Antibody variants against a protein adenylyltransferase

A lysine on a helix of the target, a protein adenylyltransferase, sat among the light-chain loops of the starting antibody Fv. Lysine offers a binder both a charged tip and a long hydrocarbon stem, and this one shared its site with exposed aromatic rings and several glutamates. All structures and outcomes here were computed, not measured.

Target sequence: MLTREKIIQKLREELPFLKKEFGVKSIGIFGSYTKGTQSKDSDIDLIIEFEKPIGLAFMDLASYVEELLGKKVDILTPEGIKSIRVNKIAKDIKKSVIYV

Starting design: VH: QVQLVESGGGVVRPGRSLRLSCAASGFTFSEYSMNWVRQAPGKGLEWVAYIRRFVGLKYYRDSVKGRFTISRDDSKNTLYLQMNSLRTEDTAVYYCARDGKPNNPGNPGIEGMDVWGLGTTVTVSS VL: DIVMTQSPLSLSVTPGEPASISCRSSQSVLLSDGNNYLDWYLQKPGHSPQLLIYLASNRFSGVPDRFSGSGSGTEYTLKISRVEAEDVGVYYCMQSLTFPYTFGQGTKLEIK

Predicted complex (target, then binder):
């Protein structure tokens, strides 16, 4: 159904707009979709870095990406990864990330 | 042949409503973001509203927020502008315009409005 | 809102001579991706606008190579190396970095 390759394609096509409108610096995919363990009910895990904090516009971005992909997304930032207390979890995320 | 054709303009009194349509042909309409741009008689161009491709994200110039609604029906290849509470300063030719899209993934591509309609005239007068 | 200011507002040019139109933005329209989100349009008399230049310096398909765009940040220029009769009309710059998109006032080009 929705594959890793299609997710990457959709995000790559929208990346110039996301950079311009939301200040996105980089966007990557991790989790089940990068490991091939996703089900039809799996959320899409994204890591997004911003040029600067975007405040309330973050909710608009999340809604935009969910509508674009047709699935719920979970978004981490680099700062969110740093706050992960279990170091192995943080390392596993960094190892599995595919940047768009 | 890529084409945009506006319709729905007319002469109305202040406070009334009009709905503009823009029929698209010759391209896959759903893949393009769309704009309305207007031009008052003897004046320059003024951007009015934008609707994003694939998603329903919309933007408006401040002077029309709350009065105008941009929408699209991708199954009919048609862009709309619902104009409520019209004012004399809304008098203009209204153009629909297609936003360019990336030629290659990850590149901005053509970011300008690359296809324009012929315009439809809206006159708001007492 | 980003204000776009064009200069001159009216230009009368002898055929075959160059023309130059400037556009200044109240804020930089250069994004961190390296692109200047500045377009140029021509509206010929009685016609709809047409795209000439996008992202400051790229000619749109079918635009003659006598048209060129340059600039960065807040200052942009459209040049016509040898003006022809068909170049008559009103030229607009527009920024597409942030909503609302905003046009300059227009520059009317006429032939002497």
């Amino acid at each position: 159904m929705l594959t890793r390759e299609k997710i990457i394609q959709k995000l790559r096509e929208e990346l110039p707009f996301l950079k311009k409108e939301f200040g996105v610096k980089s966007i990557g995919i991790f989790g089940s979709y990068t490991k091939g363990t996703q089900s039809k009910d799996s959320d899409i895990d994204l890591i997004i870095e911003f040029e600067k904090p975007i405040g309330l516009a973050f909710m608009d971005l999340a809604s935009y990406v969910e509508e674009l992909l047709g699935k719920k997304v979970d978004i981490l930032t680099p700062e969110g990864i740093k706050s992960i207390r279990v170091n192995k979890i943080a390392k596993d995320i960094k190892k599995s990330v595919i940047y768009v | 042949q890529v084409q945009l054709v506006e319709s729905g303009g007319g002469v109305v009194r202040p406070g009334r409503s009009l709905r503009l349509s823009c029929a698209a042909s010759g391209f896959t309409f759903s893949e393009y973001s769309m704009n309305w741009v207007r031009q008052a008689p003897g004046k320059g161009l003024e951007w009015v509203a934008y609707i994003r491709r694939f998603v329903g994200l919309k933007y408006y110039r401040d002077s029309v927020k709350g009065r105008f609604t941009i929408s699209r029906d991708d199954s009919k290849n048609t862009l709309y502008l619902q104009m409520n509470s019209l004012r004399t300063e809304d008098t203009a030719v209204y153009y629909c315009a297609r936003d360019g899209k990336p030629n290659n993934p990850g590149n901005p591509g053509i970011e300008g409005m690359d296809v324009w309609g012929l315009g439809t005239t809206v006159t708001v007068s007492s | 809102d980003i204000v776009m200011t064009q200069s001159p507002l009216s230009l009368s040019v002898t055929p075959g001579e160059p023309a130059s139109i400037s556009c200044r933005s109240s804020q930089s329209v250069l994004l961190s991706d390296g692109n200047n989100y500045l377009d140029w349009y021509l509206q010929k008399p009685g016609h709809s606008p047409q795209l000439l230049i996008y992202l400051a310096s790229n000619r749109f398909s079918g635009v003659p190579d006598r048209f060129s765009g340059s600039g960065s940040g807040t200052e942009y220029t459209l040049k016509i190396s040898r003006v022809e009769a068909e170049d008559v009309g009103v030229y607009y710059c527009m920024q597409s970095l942030t909503f609302p998109y905003t046009f300059g006032q227009g520059t009317k080009l006429e032939i002497k």

HC and LC mark the antibody's heavy and light chains, and residues without either prefix belong to the target. Numbering runs sequentially along each chain.

The lysine was K20, and LC L31, LC Y37 and LC L97 lay against it. The second HC loop covered the hydrophobic patch of F17, Y64 and L68 and formed salt bridges to E14.

The first variant combined HC Y50→F/HC P105→M. The tyrosine had grazed F17, and the proline had rested against R12. Predicted binding was far weaker than for the starting design, and no reliable bound arrangement emerged. Losing the hydroxyl or the proline's rigidity may have unsettled the loops, but the two effects could not be separated.

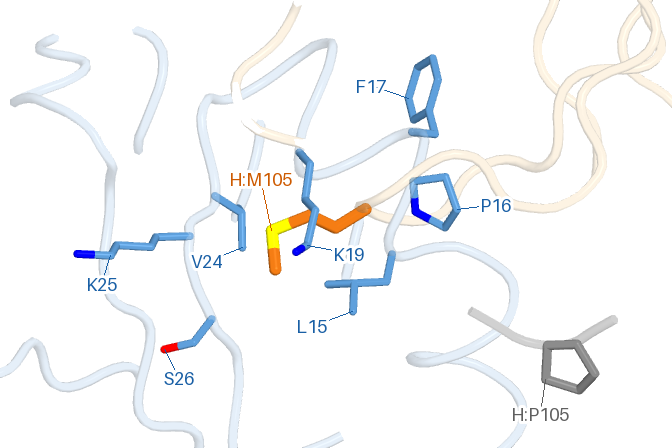
HC P105→M is laid onto the earlier pose near target P16, F17 and K19, with the old side chain gray, the new one orange and target residues blue. The close-ups each come from a single predicted structure, whose polar contacts are dashed; the discussion ignores those that don't recur across predictions.

LC Y37→P replaced a ring that had leaned on K20. With the starting design as the baseline, it sharply lowered predicted affinity. The new contacts were uncertain, but proline probably both removed a surface for the lysine's stem and distorted the backbone.

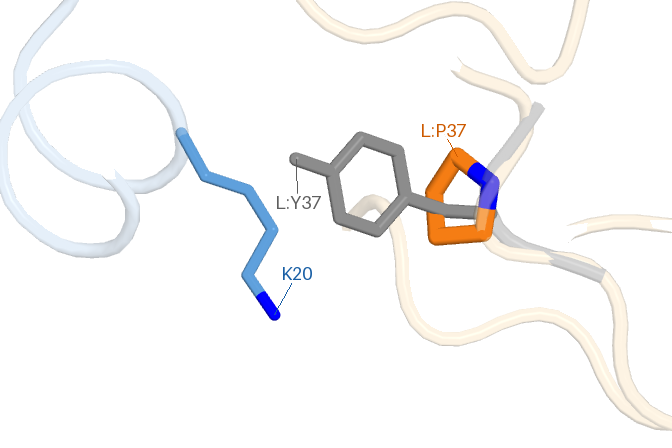
LC Y37→P is overlaid on the earlier pose beside target K20.

HC V55→W enlarged a side chain nestled among Y64, E67 and L68. What it produced was weaker modelled binding, with no dependable placement on the target. Tryptophan may have been too bulky for a spot that accommodated valine.

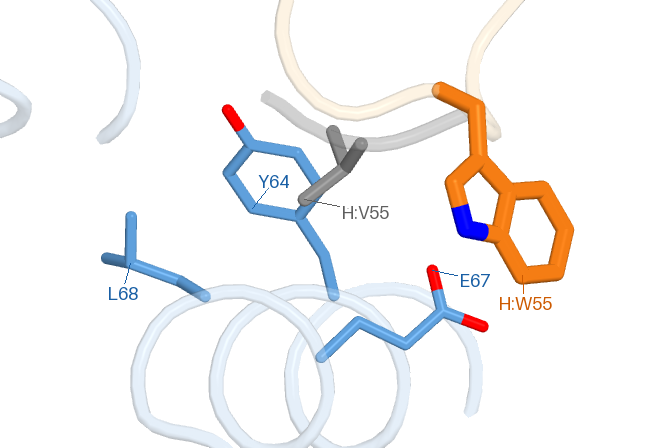
HC V55→W is shown with target Y64, E67 and L68.

LC L31→P changed a leucine that had lain along K19 and K20. Computed affinity was much lower than for the starting design, and the complex was poorly defined. Leucine plausibly suited the hydrocarbon stems of the lysines, whereas proline offered less reach and a constrained backbone.

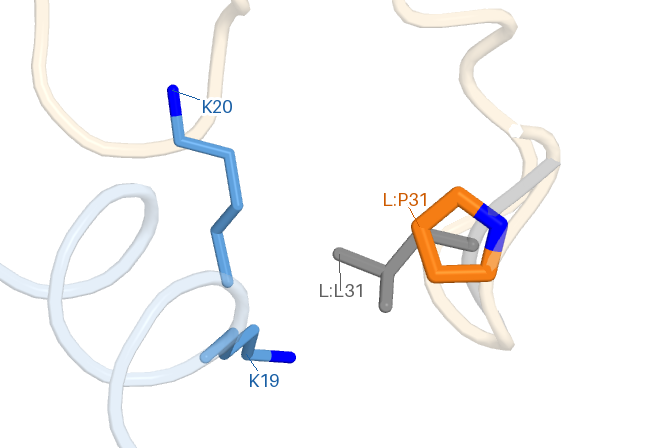
LC L31→P is superimposed on the earlier pose next to target K19 and K20.

Next came HC R52→K/HC E111→R. The arginine had formed a salt bridge with E14, pressed against F17 and Y64, and hydrogen-bonded to Y64, while the glutamate had only brushed K20. The result was a loss of predicted affinity, without a trustworthy structure. Lysine kept the charge but lacked arginine's flat, hydrogen-bonding head, and the new arginine may have repelled K20. Either could have been responsible.

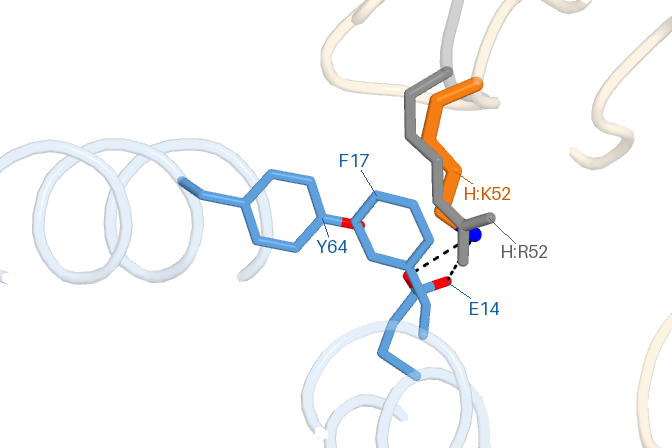
HC R52→K appears with target E14, F17 and Y64.

HC G106→E/HC G109→Y gave side chains to two glycines in the third HC loop, neither of which had touched the target consistently. This variant was expected to bind more tightly than the starting design, and it became the best design so far. HC Y109 settled against P16, HC E106 found no steady partner, and HC V55 lost touch with L68. Aromatic rings stack well on proline, which could explain the gain, although neither change was tried alone.

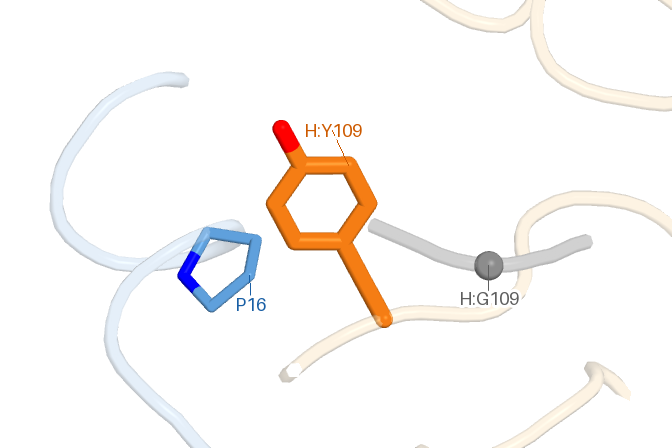
HC G109→Y is shown beside target P16.

On that background, HC R53→G/LC L31→S removed an arginine paired with E14 and shortened the leucine lying along K19 and K20. Predicted binding strength fell far below that of the best design so far. No firm pose emerged, and the lost salt bridge, the lost hydrophobic cover or both may have mattered.

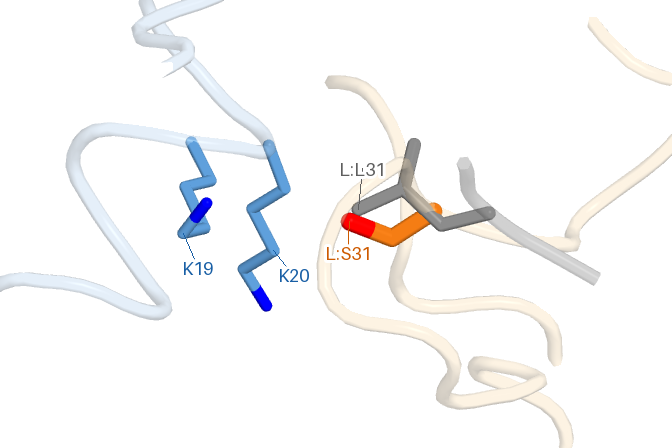
LC L31→S appears with target K19 and K20.

HC R52→W exchanged the arginine that had linked E14, F17 and Y64 for a large aromatic residue. Against the best design so far, it greatly lowered computed affinity and left the binding geometry unresolved. Tryptophan could not supply the salt bridge. Together with the earlier lysine variant, this suggested that the position used both arginine's charge and its shape.

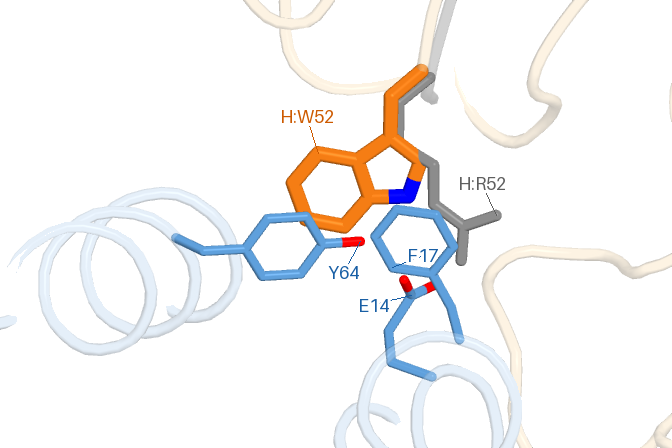
HC R52→W is laid onto the earlier pose among target E14, F17 and Y64.

HC R52→W/LC L97→K made the same change and also replaced a leucine that had touched K20. The pair produced much weaker modelled binding than the best design so far, again with no reliable structure. A lysine beside K20 might be repelled, but the tryptophan alone had caused a large drop, so the LC change could not be judged.

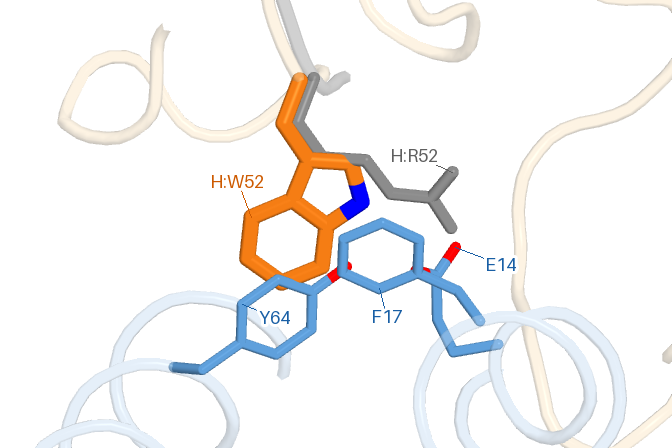
HC R52→W from the paired variant is overlaid on the earlier pose with target E14, F17 and Y64.

LC S32→H replaced a serine that had hydrogen-bonded to E51. Predicted affinity was higher than for the best design so far, and the change was kept. The histidine lay against G23 and E51 and hydrogen-bonded to the backbone of V24. Elsewhere, HC V55 regained L68, and the backbone of HC G56 bonded to E67. A larger polar ring apparently suited these target loops by offering both surface and a hydrogen bond.

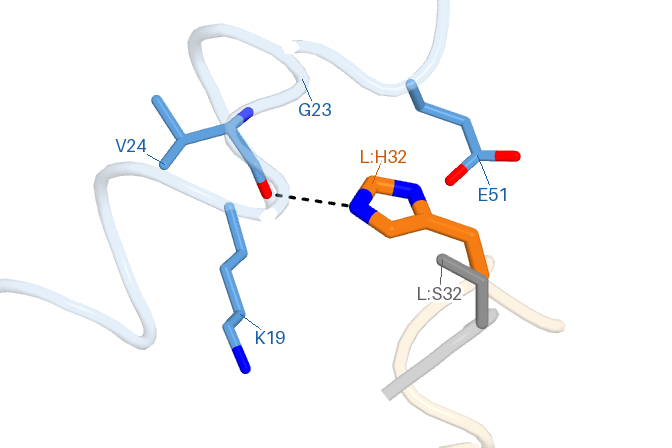
LC S32→H is shown with target K19, G23, V24 and E51.

HC Y59→F/LC Y37→L altered two tyrosines, the first touching and hydrogen-bonding to E21, the second flanking K20. Predicted affinity came out about level with the best design so far, and neither change was carried forward. HC F59 contacted F17 instead of E21, while LC L37 still met K20. LC H32 reached K19, LC D33 formed a salt bridge with it, and LC F99 touched E21, but HC G56 lost its bond to E67. Gains and losses may have cancelled, and leucine seemed to preserve the support for K20 that proline had not.

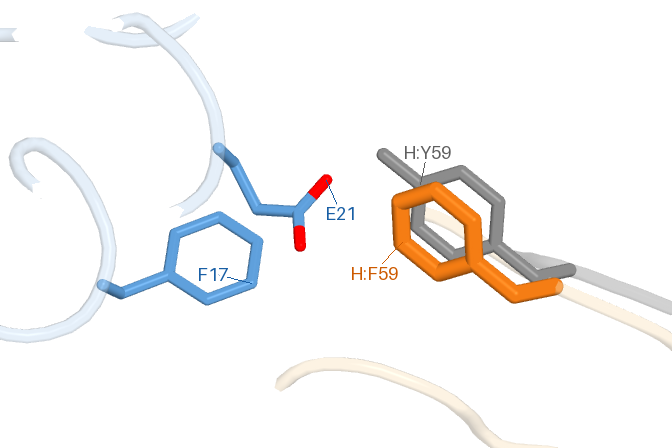
HC Y59→F appears with target F17 and E21.

LC H32→E put an acid in place of the histidine that had engaged G23, V24 and E51. This variant was expected to bind less tightly than the best design so far. The glutamate kept only the contact with E51, and the bond from HC G56 to E67 disappeared. Neighboring negative charges probably added to the cost of losing the ring.

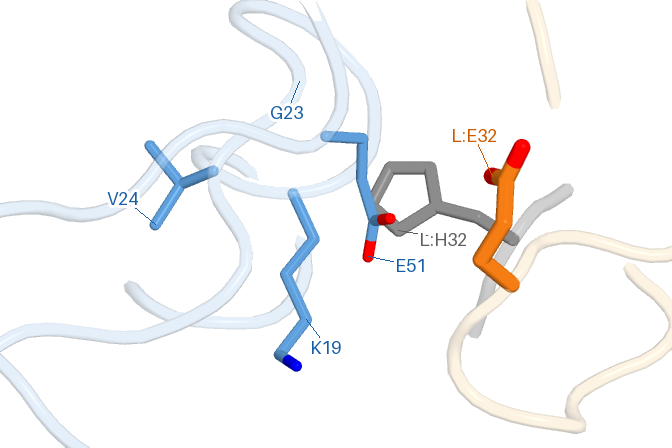
LC H32→E is shown with target K19, G23, V24 and E51.

HC F54→P changed a phenylalanine that had rested on L68. Modelled binding strength was lower than for the best design so far. Proline still reached L68 and also touched E14, and LC H32 gained K19. However, the hydrogen bonds from HC R53 to the E13 backbone and from HC G56 to E67 were lost, suggesting that proline had shifted its neighbors in the loop.

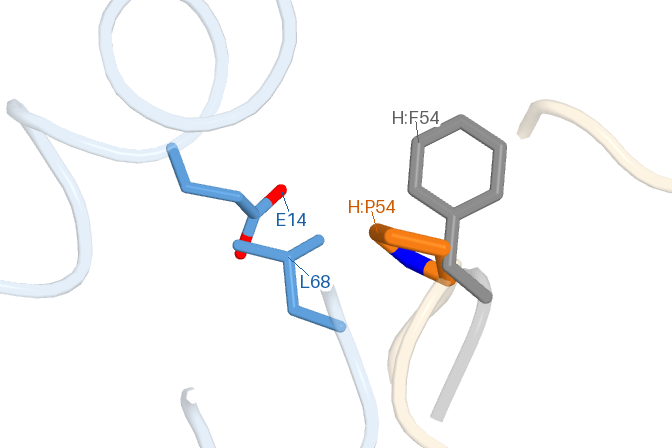
HC F54→P appears with target E14 and L68.

HC G56→S added a small polar side chain where only the backbone had bonded to E67. Relative to the best design so far, it raised predicted affinity and was adopted. Serine kept the backbone bond and added its own hydrogen bond to E67. Its hydroxyl probably took advantage of a carboxylate that was already within reach.

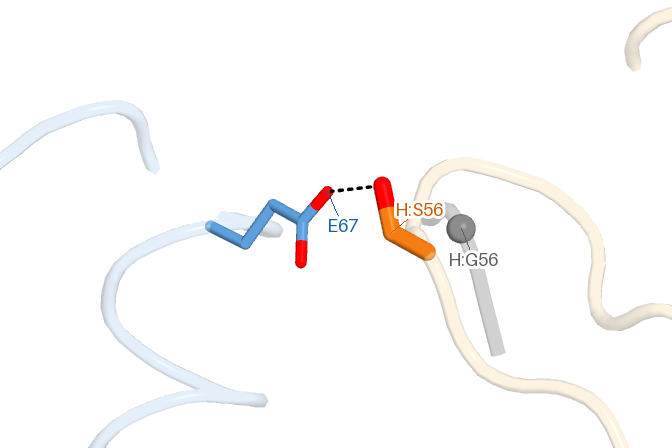
HC G56→S is shown beside target E67.

HC S56→G/LC L31→N took that hydroxyl away from E67 and put a polar amide in place of the leucine on K19 and K20. Together they produced far weaker computed binding than the best design so far. Glycine kept only the backbone bond, and asparagine merely skimmed the lysines. K20 gained a hydrogen bond from LC Y101 but lost a salt bridge it had by then formed with HC E111. The drop seemed too large for the serine reversal alone, hinting again that the leucine mattered.

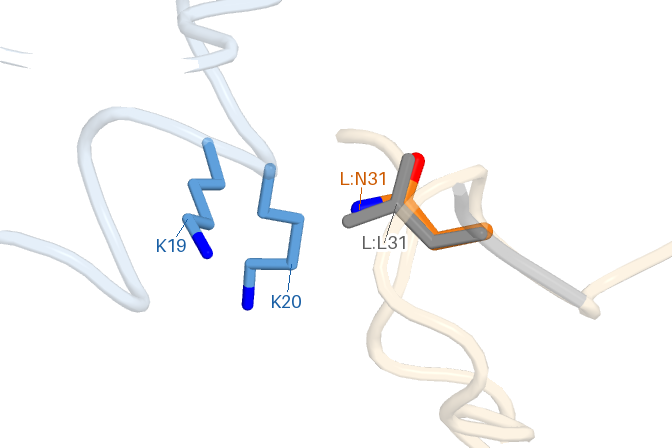
LC L31→N appears with target K19 and K20.

The best design overall carried HC G56→S/HC G106→E/HC G109→Y/LC S32→H. It had a confidently modelled interface and was predicted to bind far more tightly than the start.

Final design: VH: QVQLVESGGGVVRPGRSLRLSCAASGFTFSEYSMNWVRQAPGKGLEWVAYIRRFVSLKYYRDSVKGRFTISRDDSKNTLYLQMNSLRTEDTAVYYCARDGKPNNPENPYIEGMDVWGLGTTVTVSS VL: DIVMTQSPLSLSVTPGEPASISCRSSQSVLLHDGNNYLDWYLQKPGHSPQLLIYLASNRFSGVPDRFSGSGSGTEYTLKISRVEAEDVGVYYCMQSLTFPYTFGQGTKLEIK

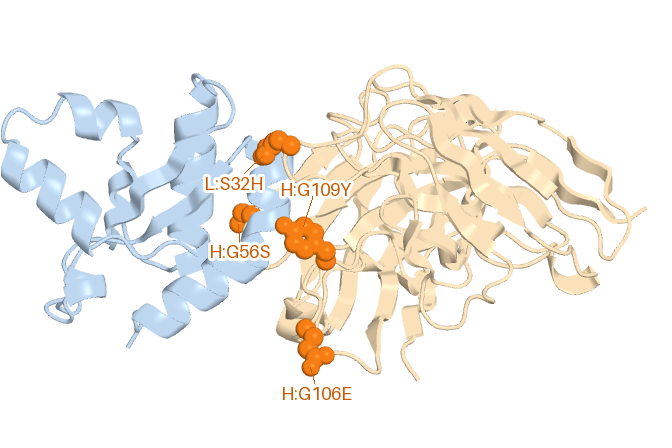
The whole final complex shows the target in pale blue, the antibody in pale orange and the side chains that differ from the start as orange spheres.

The predictions favored a binder that held both parts of K20, with LC L31 and a tyrosine or possibly leucine at LC 37 along its stem, and HC E111 and the LC S96 backbone at its tip. Across E14, F17, Y64 and L68, they favored arginine at HC 52, phenylalanine at HC 54 and a compact valine at HC 55. Around the edges, they preferred serine at HC 56 for E67, histidine at LC 32 for G23, V24 and E51, and tyrosine at HC 109 over P16, though that came only alongside HC E106. They disfavored prolines at LC 31, LC 37 and HC 54, tryptophans at HC 52 and HC 55, an acid facing E51, and probably small polar residues at LC 31.